# Reading an antibody interface with ribonuclease P protein

The target was the protein component of ribonuclease P, the enzyme that trims precursor tRNAs, from *Dehalococcoides mccartyi*.

Target sequence: MKQANRLTKREEYSQVLARGGTYIGPLAIMKTLPNNLELSRVGFIVSKKVGGAVERNRAKRILRESLRTTGLKQGWDIVFIARAKAATVKCAEMERVVKHLLGKAQILSKTDEKTSFKTD

Starting antibody Fv: VH: EVQLVQSGAEVKKPGESLKISCKGSGYNFTAHQFGWVRQMPGKGLEWMGIIAPLPSDTRYSPSFQGQVTISADKSITTAYLQWSSLKASDTAMYYCARTDLKDDILTFHWGQGTLVTVSS VL: DIVMTQTPLSSPVTLGQPASISCRSSQSRLDPYPEYTFYWLQQRPGQPPRLLIYEASNRDSGVPDRFSGSGAGTDFTLKISRVEAEDVGVYYCMQFLNNRMTFGGGTKVEIK

Co-folded model of the target and the binder:
């Protein structure tokens, strides 16, 4: 994901975790909160159950990669928490889970290609 | 350990106001929201609404929107349920339930209940 | 909006015999991961609800192993392998999604 679409501040993560709608899947938990911005921002957390530094970095990379081409509706702060098996799966499997969770939250945009996400 | 303590039983007359409380021990900023659940005598569980206390964000069941007010005191992790004008049909047991997100598992802890009796 | 339908409404059982409680969700059958929002609660007479099962099949801490949960698609089941006197009460399925709780109507388990 481009840096402009990242949730980076501790306070922003804390708001999404405390107030966000909760969507639970086999490989990730997603928390979603409307923001008052013209874009969506995504943050990543890794469960302690994933393992050590190598596994945790792999899980985070798989999550980021699974979102690379995913179209999102704008105006949402979103936090993904990678679950225990996240480091052991292929990106395609994580992508199916992530798209399912985004669909349940009605944040997934099927027609939203890279150029259509840019707002004027 | 999470403990939820609700205020004591209430005996009221129709038309009176009431505010009952649910106090959670051990504040957890990242994981806790308070739900209120009604159980009418001899009946099942009914979700009334939920509040995230930091900052306050309240969602109501359609059946209870406008019928009660759910609020929280951020300084002591206490949630409240209030009526401005009680009805005899409000006679019920009222439970609070708090979400507990530990790492990647979402569970619930329940208060002991507050019996509200409204009679002429 | 989700509707949760429990059957049976009442389950009288002989001590030591199994009990089986079903819950059907009105959620789409095409949802590939419905179990992760699904819970079972126990309410003993005169007591508050207690979490038994989270994510359809995982026992909460302190729940005896005679309780087991399962489910696929829109159909979920709670089984008690050998009913004991302390298991008397009402059992509820619950779904938690987007900060909303949805309860089934309850199943009363009692000793006959």

The site spanned helices, strands and loops. On the target, Tyr23, Ile24, Pro26 and Ile81 offered surface for packing, while Arg19, Lys48, Lys49, Arg83 and Lys104 supplied positive charge.

Every structure and outcome here reflects a computer prediction of the interface, with nothing measured in a laboratory. Each mutant was compared with the baseline, meaning the best design up to that point. Residues are numbered sequentially along each chain, without an antibody numbering scheme.

## 1. Light-chain D31W

Light-chain Asp31, in CDR-L1, hydrogen-bonded to target His100 and formed a salt bridge with Lys104. Against the target, the D31W mutant was predicted to perform on par with the starting design, which remained the baseline.

The tryptophan lay against target Lys104, and light-chain Tyr33 took up a hydrogen bond to target His100. These contacts may have compensated for the lost polar ones.

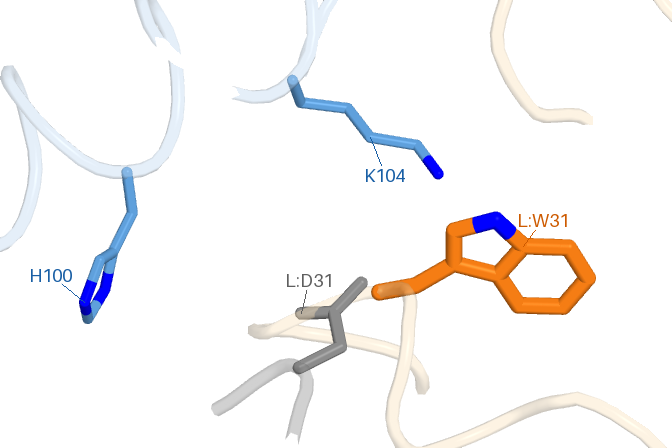
Light-chain D31W is shown with the old side chain in gray, the new one in orange, and target His100 and Lys104 in blue. In every panel, a dashed line is a polar contact in that particular model; the discussion ignores those that don't recur across predictions.

## 2. Light-chain Y33V

Light-chain Tyr33, also in CDR-L1, rested against target Pro26, Val97 and His100. The Y33V mutant lost predicted affinity and was set aside.

Valine found no lasting contact and the binder shifted. Light-chain Asp31 lost its hydrogen bond and salt bridge, and its neighbor Pro32 left target His100. The large aromatic side chain probably braced the loop across a gap that valine could not span.

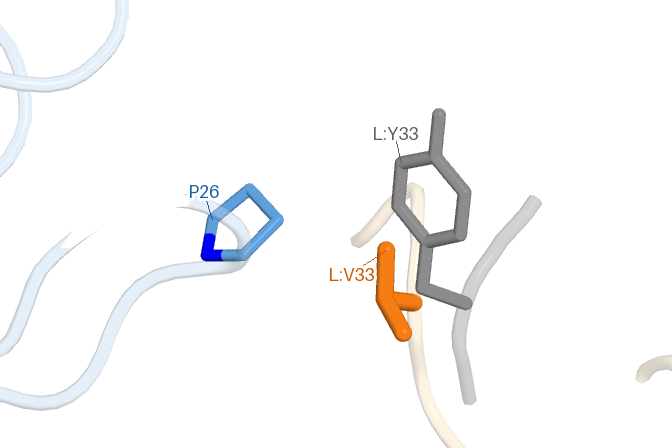
Light-chain Y33V appears beside target Pro26, with the old binder laid onto the new pose.

## 3. Light-chain L97E

Light-chain Leu97, in CDR-L3, touched target Tyr23 and Lys104. When L97E was introduced, the prediction was tighter binding, and this mutant became the baseline.

Glutamate gave up the packing against target Tyr23 but stayed against Lys104 and added a salt bridge to it. Lysine has a hydrocarbon stem and a charged tip, and glutamate likely helped by complementing both.

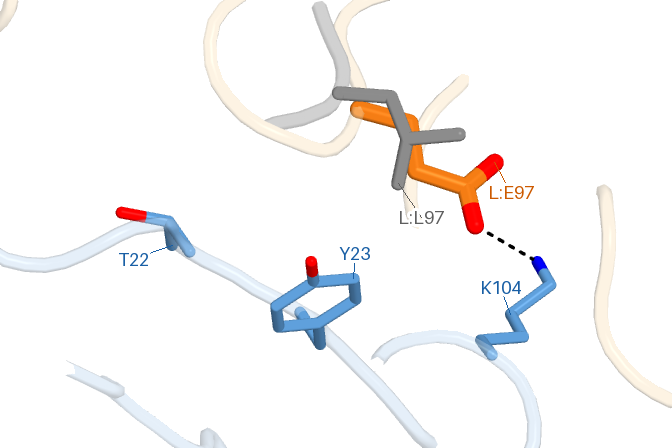
Light-chain L97E is drawn with target Thr22, Tyr23 and Lys104.

## 4. Light-chain N98M

In this baseline, light-chain Asn98 of CDR-L3 only grazed target Tyr23. The computation placed N98M level with the baseline, so the swap was not kept.

Methionine brushed target Tyr23 and Lys104, apparently too lightly to matter. Heavy-chain Ala31 and His32 gained backbone hydrogen bonds to target Leu17 and Ala18, with no net benefit.

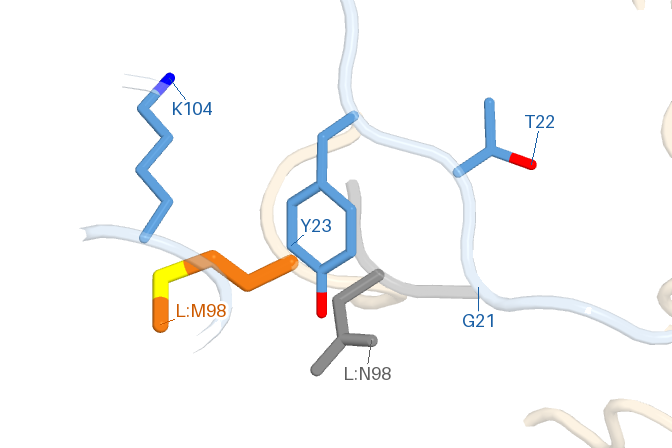
Light-chain N98M is shown near target Gly21, Thr22, Tyr23 and Lys104.

## 5. Light-chain Y36M and E55W

Light-chain Tyr36 (CDR-L1) lay against target Gly25 and Pro26, while light-chain Glu55 (CDR-L2) formed a salt bridge with target Arg83. Once Y36M and E55W were made, the modelled interaction was severely undermined, and both were dropped.

Methionine covered target Ile24, Gly25 and Pro26, and tryptophan met Ile24 and Arg83. The added packing probably could not repay the loss of the arginine's charged partner, although neither swap was tested alone.

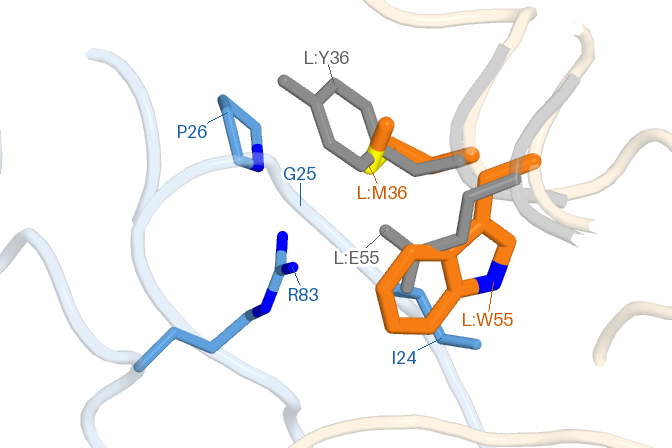
Light-chain Y36M and E55W appear with target Ile24, Gly25, Pro26 and Arg83.

## 6. Heavy-chain L54V and D57F

In CDR-H2, heavy-chain Leu54 skimmed target Gln15 and Arg19, and heavy-chain Asp57 had no consistent partner in this baseline. Carrying L54V and D57F, the binder was expected to attach about as firmly as before, so the baseline stood.

Valine settled against target Arg19 and Leu33, while phenylalanine stayed unengaged. A hydrophobic ring presumably offered little without a surface to bury itself against.

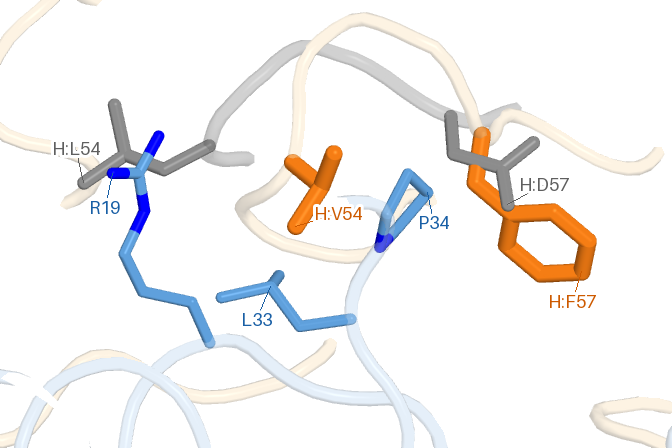
Heavy-chain L54V and D57F are shown with target Arg19, Leu33 and Pro34, the old binder overlaid on the new pose.

## 7. Heavy-chain L106I

Heavy-chain Leu106, in CDR-H3, sat against target Ile24. The L106I mutant performed better than the baseline in the prediction, and the swap was carried forward with light-chain L97E.

Isoleucine reached target Thr22 as well as Ile24. Elsewhere, heavy-chain Gln33 gained a hydrogen bond to the target's Arg19 backbone, heavy-chain Leu101 met target Ile81, and light-chain Phe96 met target Thr22. Isoleucine matches leucine in size but branches nearer the backbone, so a better fit in shape was the likely cause.

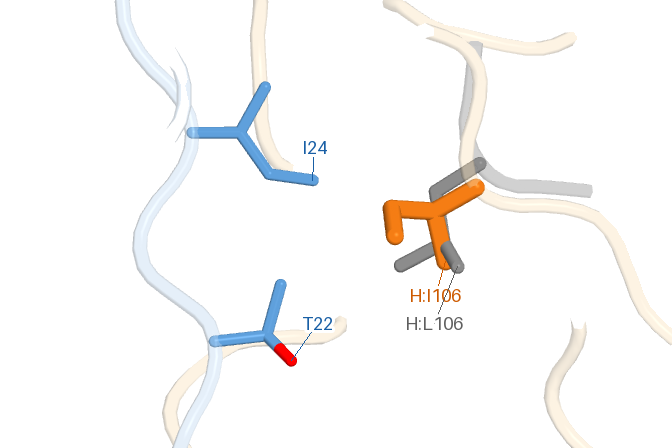
Heavy-chain L106I is drawn beside target Thr22 and Ile24.

## 8. Heavy-chain L54Y

Heavy-chain Leu54 still made only glancing contact with target Gln15 and Arg19. The L54Y mutant roughly kept its predicted affinity, leaving the baseline unchanged.

Tyrosine merely brushed target Arg19, suggesting that this position had room for a ring but little use for one.

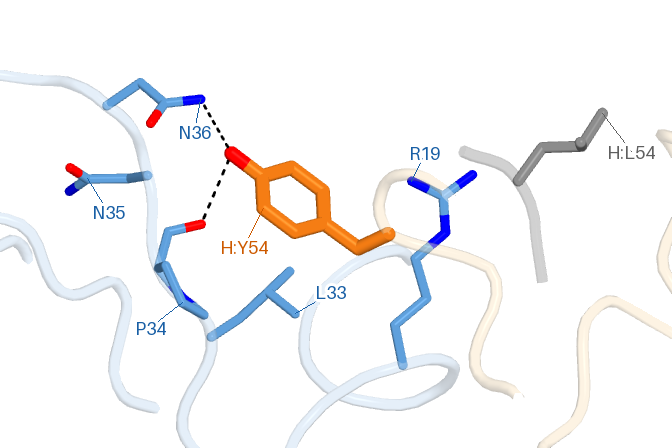
Heavy-chain L54Y appears with target Arg19 and Leu33 through Asn36, the old binder superimposed on the new pose.

## 9. Heavy-chain L101P and D104E

In CDR-H3, heavy-chain Leu101 touched target Ile81. Heavy-chain Asp104 lay against target Ser47 and formed salt bridges with Lys49 and Arg83. Introducing L101P and D104E gave looser predicted binding, and neither was kept.

Proline lost the contact with target Ile81. Glutamate hydrogen-bonded to target Ser47 and the Ala84 backbone but made neither salt bridge. Heavy-chain Asp57 gained one with target Arg19, whereas heavy-chain Gln33 lost hydrogen bonds and light-chain Phe96 left target Thr22. The longer acid may have misplaced its charge, or proline may have distorted the loop; the pairing left this unresolved.

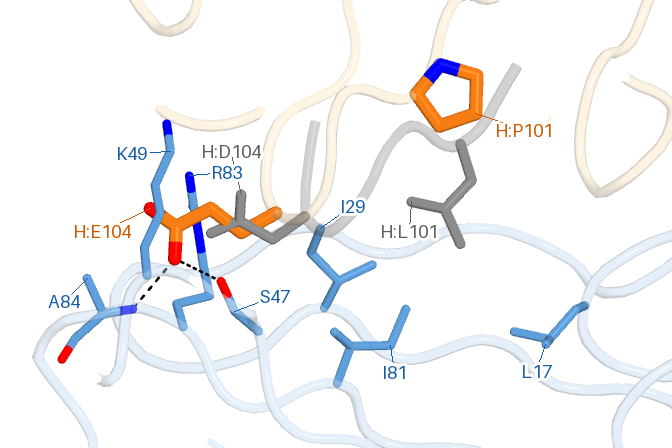
Heavy-chain L101P and D104E are shown among target residues including Ser47, Lys49, Ile81, Arg83 and Ala84.

## 10. Heavy-chain Q33L

Heavy-chain Gln33, in CDR-H1, hydrogen-bonded to the target backbone at Ala18, Arg19 and Gly20. The prediction put Q33L level with the baseline, and it was not adopted.

Leucine, whose side chain cannot form such bonds, only grazed target Ala18. The contacts did not explain why this cost so little.

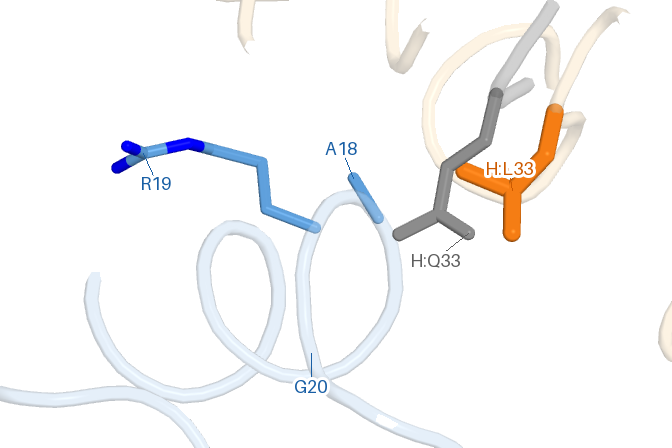
Heavy-chain Q33L is drawn with target Ala18, Arg19 and Gly20.

## 11. Heavy-chain L54H and light-chain F96V

Heavy-chain Leu54 lightly touched target Gln15 and Arg19, and light-chain Phe96 (CDR-L3) rested on target Thr22. Once L54H and F96V were made, the computed interaction was weakened, and the pair was discarded.

Histidine hydrogen-bonded to the target backbone at Gly21 and Thr32 and lay against Thr32, Pro34 and Trp76. Valine had no stable contact, and heavy-chain Leu101 came away from target Ile81. Lost packing may have outweighed the histidine's new contacts, but either swap could have been responsible.

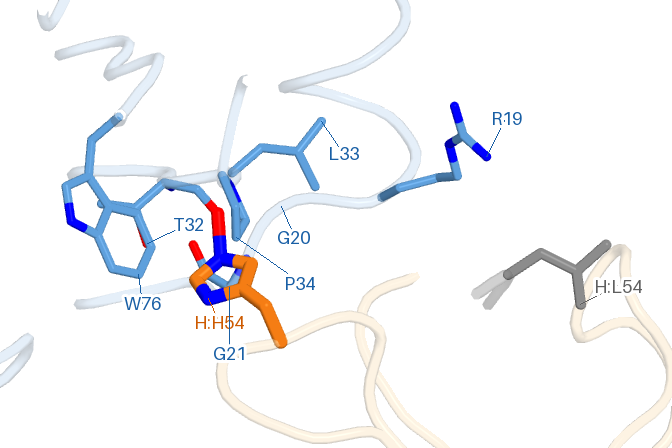
Heavy-chain L54H appears with target residues including Gly21, Thr32, Pro34 and Trp76, the old binder laid onto the new pose.

## 12. Light-chain D31S

Light-chain Asp31 retained its hydrogen bond to target His100 and its salt bridge with Lys104. Carrying D31S, the binder was predicted to attach with about equal firmness, and the baseline stayed.

Serine scarcely reached target His100. Light-chain Glu97 also lost its packing against target Lys104, and heavy-chain Gln33 its bond to target Arg19. With both tryptophan and serine tolerated, the aspartate probably contributed little overall.

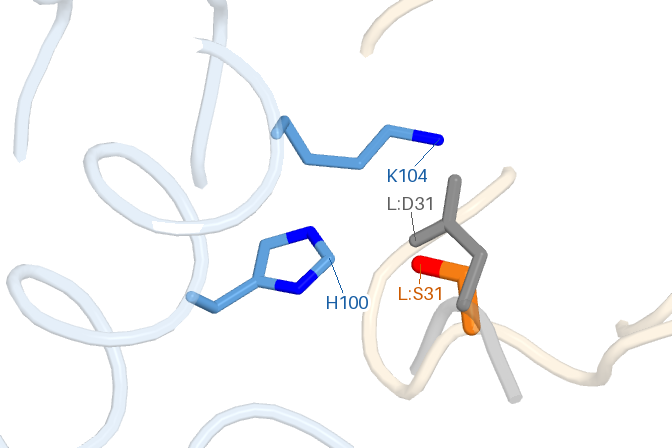
Light-chain D31S is shown beside target His100 and Lys104.

## 13. Heavy-chain P55G and light-chain Q27W

Heavy-chain Pro55 (CDR-H2) pressed against target Arg19 and hydrogen-bonded to it through its own backbone. Light-chain Gln27 (CDR-L1) just reached target Lys104. With P55G and Q27W, the mutant was predicted to outperform the baseline, and it became the new one.

Glycine only skimmed target Arg19 and tryptophan made no persistent contact, but heavy-chain Leu54 now nestled against target Gln15, Ala18 and Arg19. Glycine's flexibility may have let its neighbor settle, although no mutant separated the two swaps.

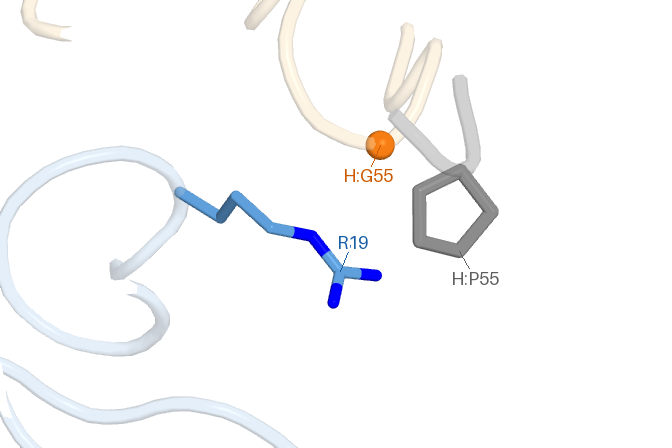
Heavy-chain P55G is drawn with target Arg19.

## 14. Heavy-chain L54E and light-chain Y36M

Heavy-chain Leu54 lay against target Gln15, Ala18 and Arg19, and light-chain Tyr36 covered target Ile24, Gly25 and Pro26. The mutant with L54E and Y36M held about the same predicted affinity, and neither swap was retained.

Both new side chains preserved those contacts, which likely explains the tie, and glutamate added a hydrogen bond to target Gln15. The tolerance of Y36M here pointed to light-chain E55W as the costlier swap in mutant 5, without proving it.

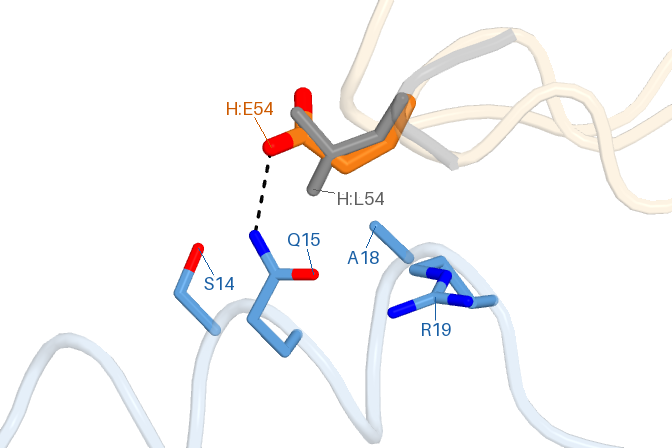
Heavy-chain L54E appears with target Ser14, Gln15, Ala18 and Arg19.

## The best design and what the predictions favored

The best design was mutant 13, carrying heavy-chain P55G and L106I with light-chain Q27W and L97E. Its predicted binding was far better than that of the start.

Final sequence: VH: EVQLVQSGAEVKKPGESLKISCKGSGYNFTAHQFGWVRQMPGKGLEWMGIIAPLGSDTRYSPSFQGQVTISADKSITTAYLQWSSLKASDTAMYYCARTDLKDDIITFHWGQGTLVTVSS VL: DIVMTQTPLSSPVTLGQPASISCRSSWSRLDPYPEYTFYWLQQRPGQPPRLLIYEASNRDSGVPDRFSGSGAGTDFTLKISRVEAEDVGVYYCMQFENNRMTFGGGTKVEIK

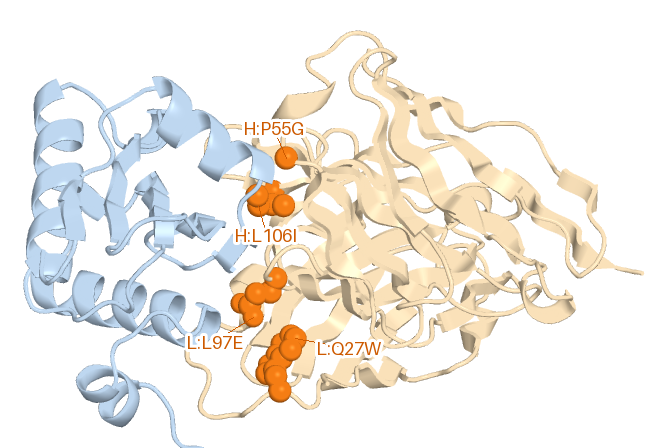
The whole final complex is shown with the target in pale blue, the binder in pale orange, and side chains that differ from the start as orange spheres.

The predictions favored acids facing the target's basic residues, most clearly light-chain Glu97 at target Lys104. Paired swaps suggested the same for light-chain Glu55 at target Arg83, and for the short heavy-chain Asp104 at target Lys49 and Arg83. Well-fitted packing was also favored: a large aromatic at light-chain position 33 against target Pro26, Val97 and His100, and isoleucine at heavy-chain position 106 against target Thr22 and Ile24. Heavy-chain Gly55 and light-chain Trp27 were supported only as a pair.

Light-chain positions 31 and 98 and heavy-chain positions 33 and 54 tolerated quite different side chains, so a visible contact was not always an important one. The predictions argued against shrinking light-chain Tyr33 and, less certainly, against disturbing the salt bridges to target Lys49 and Arg83 or removing the hydrophobic contacts of heavy-chain Leu101 and light-chain Phe96.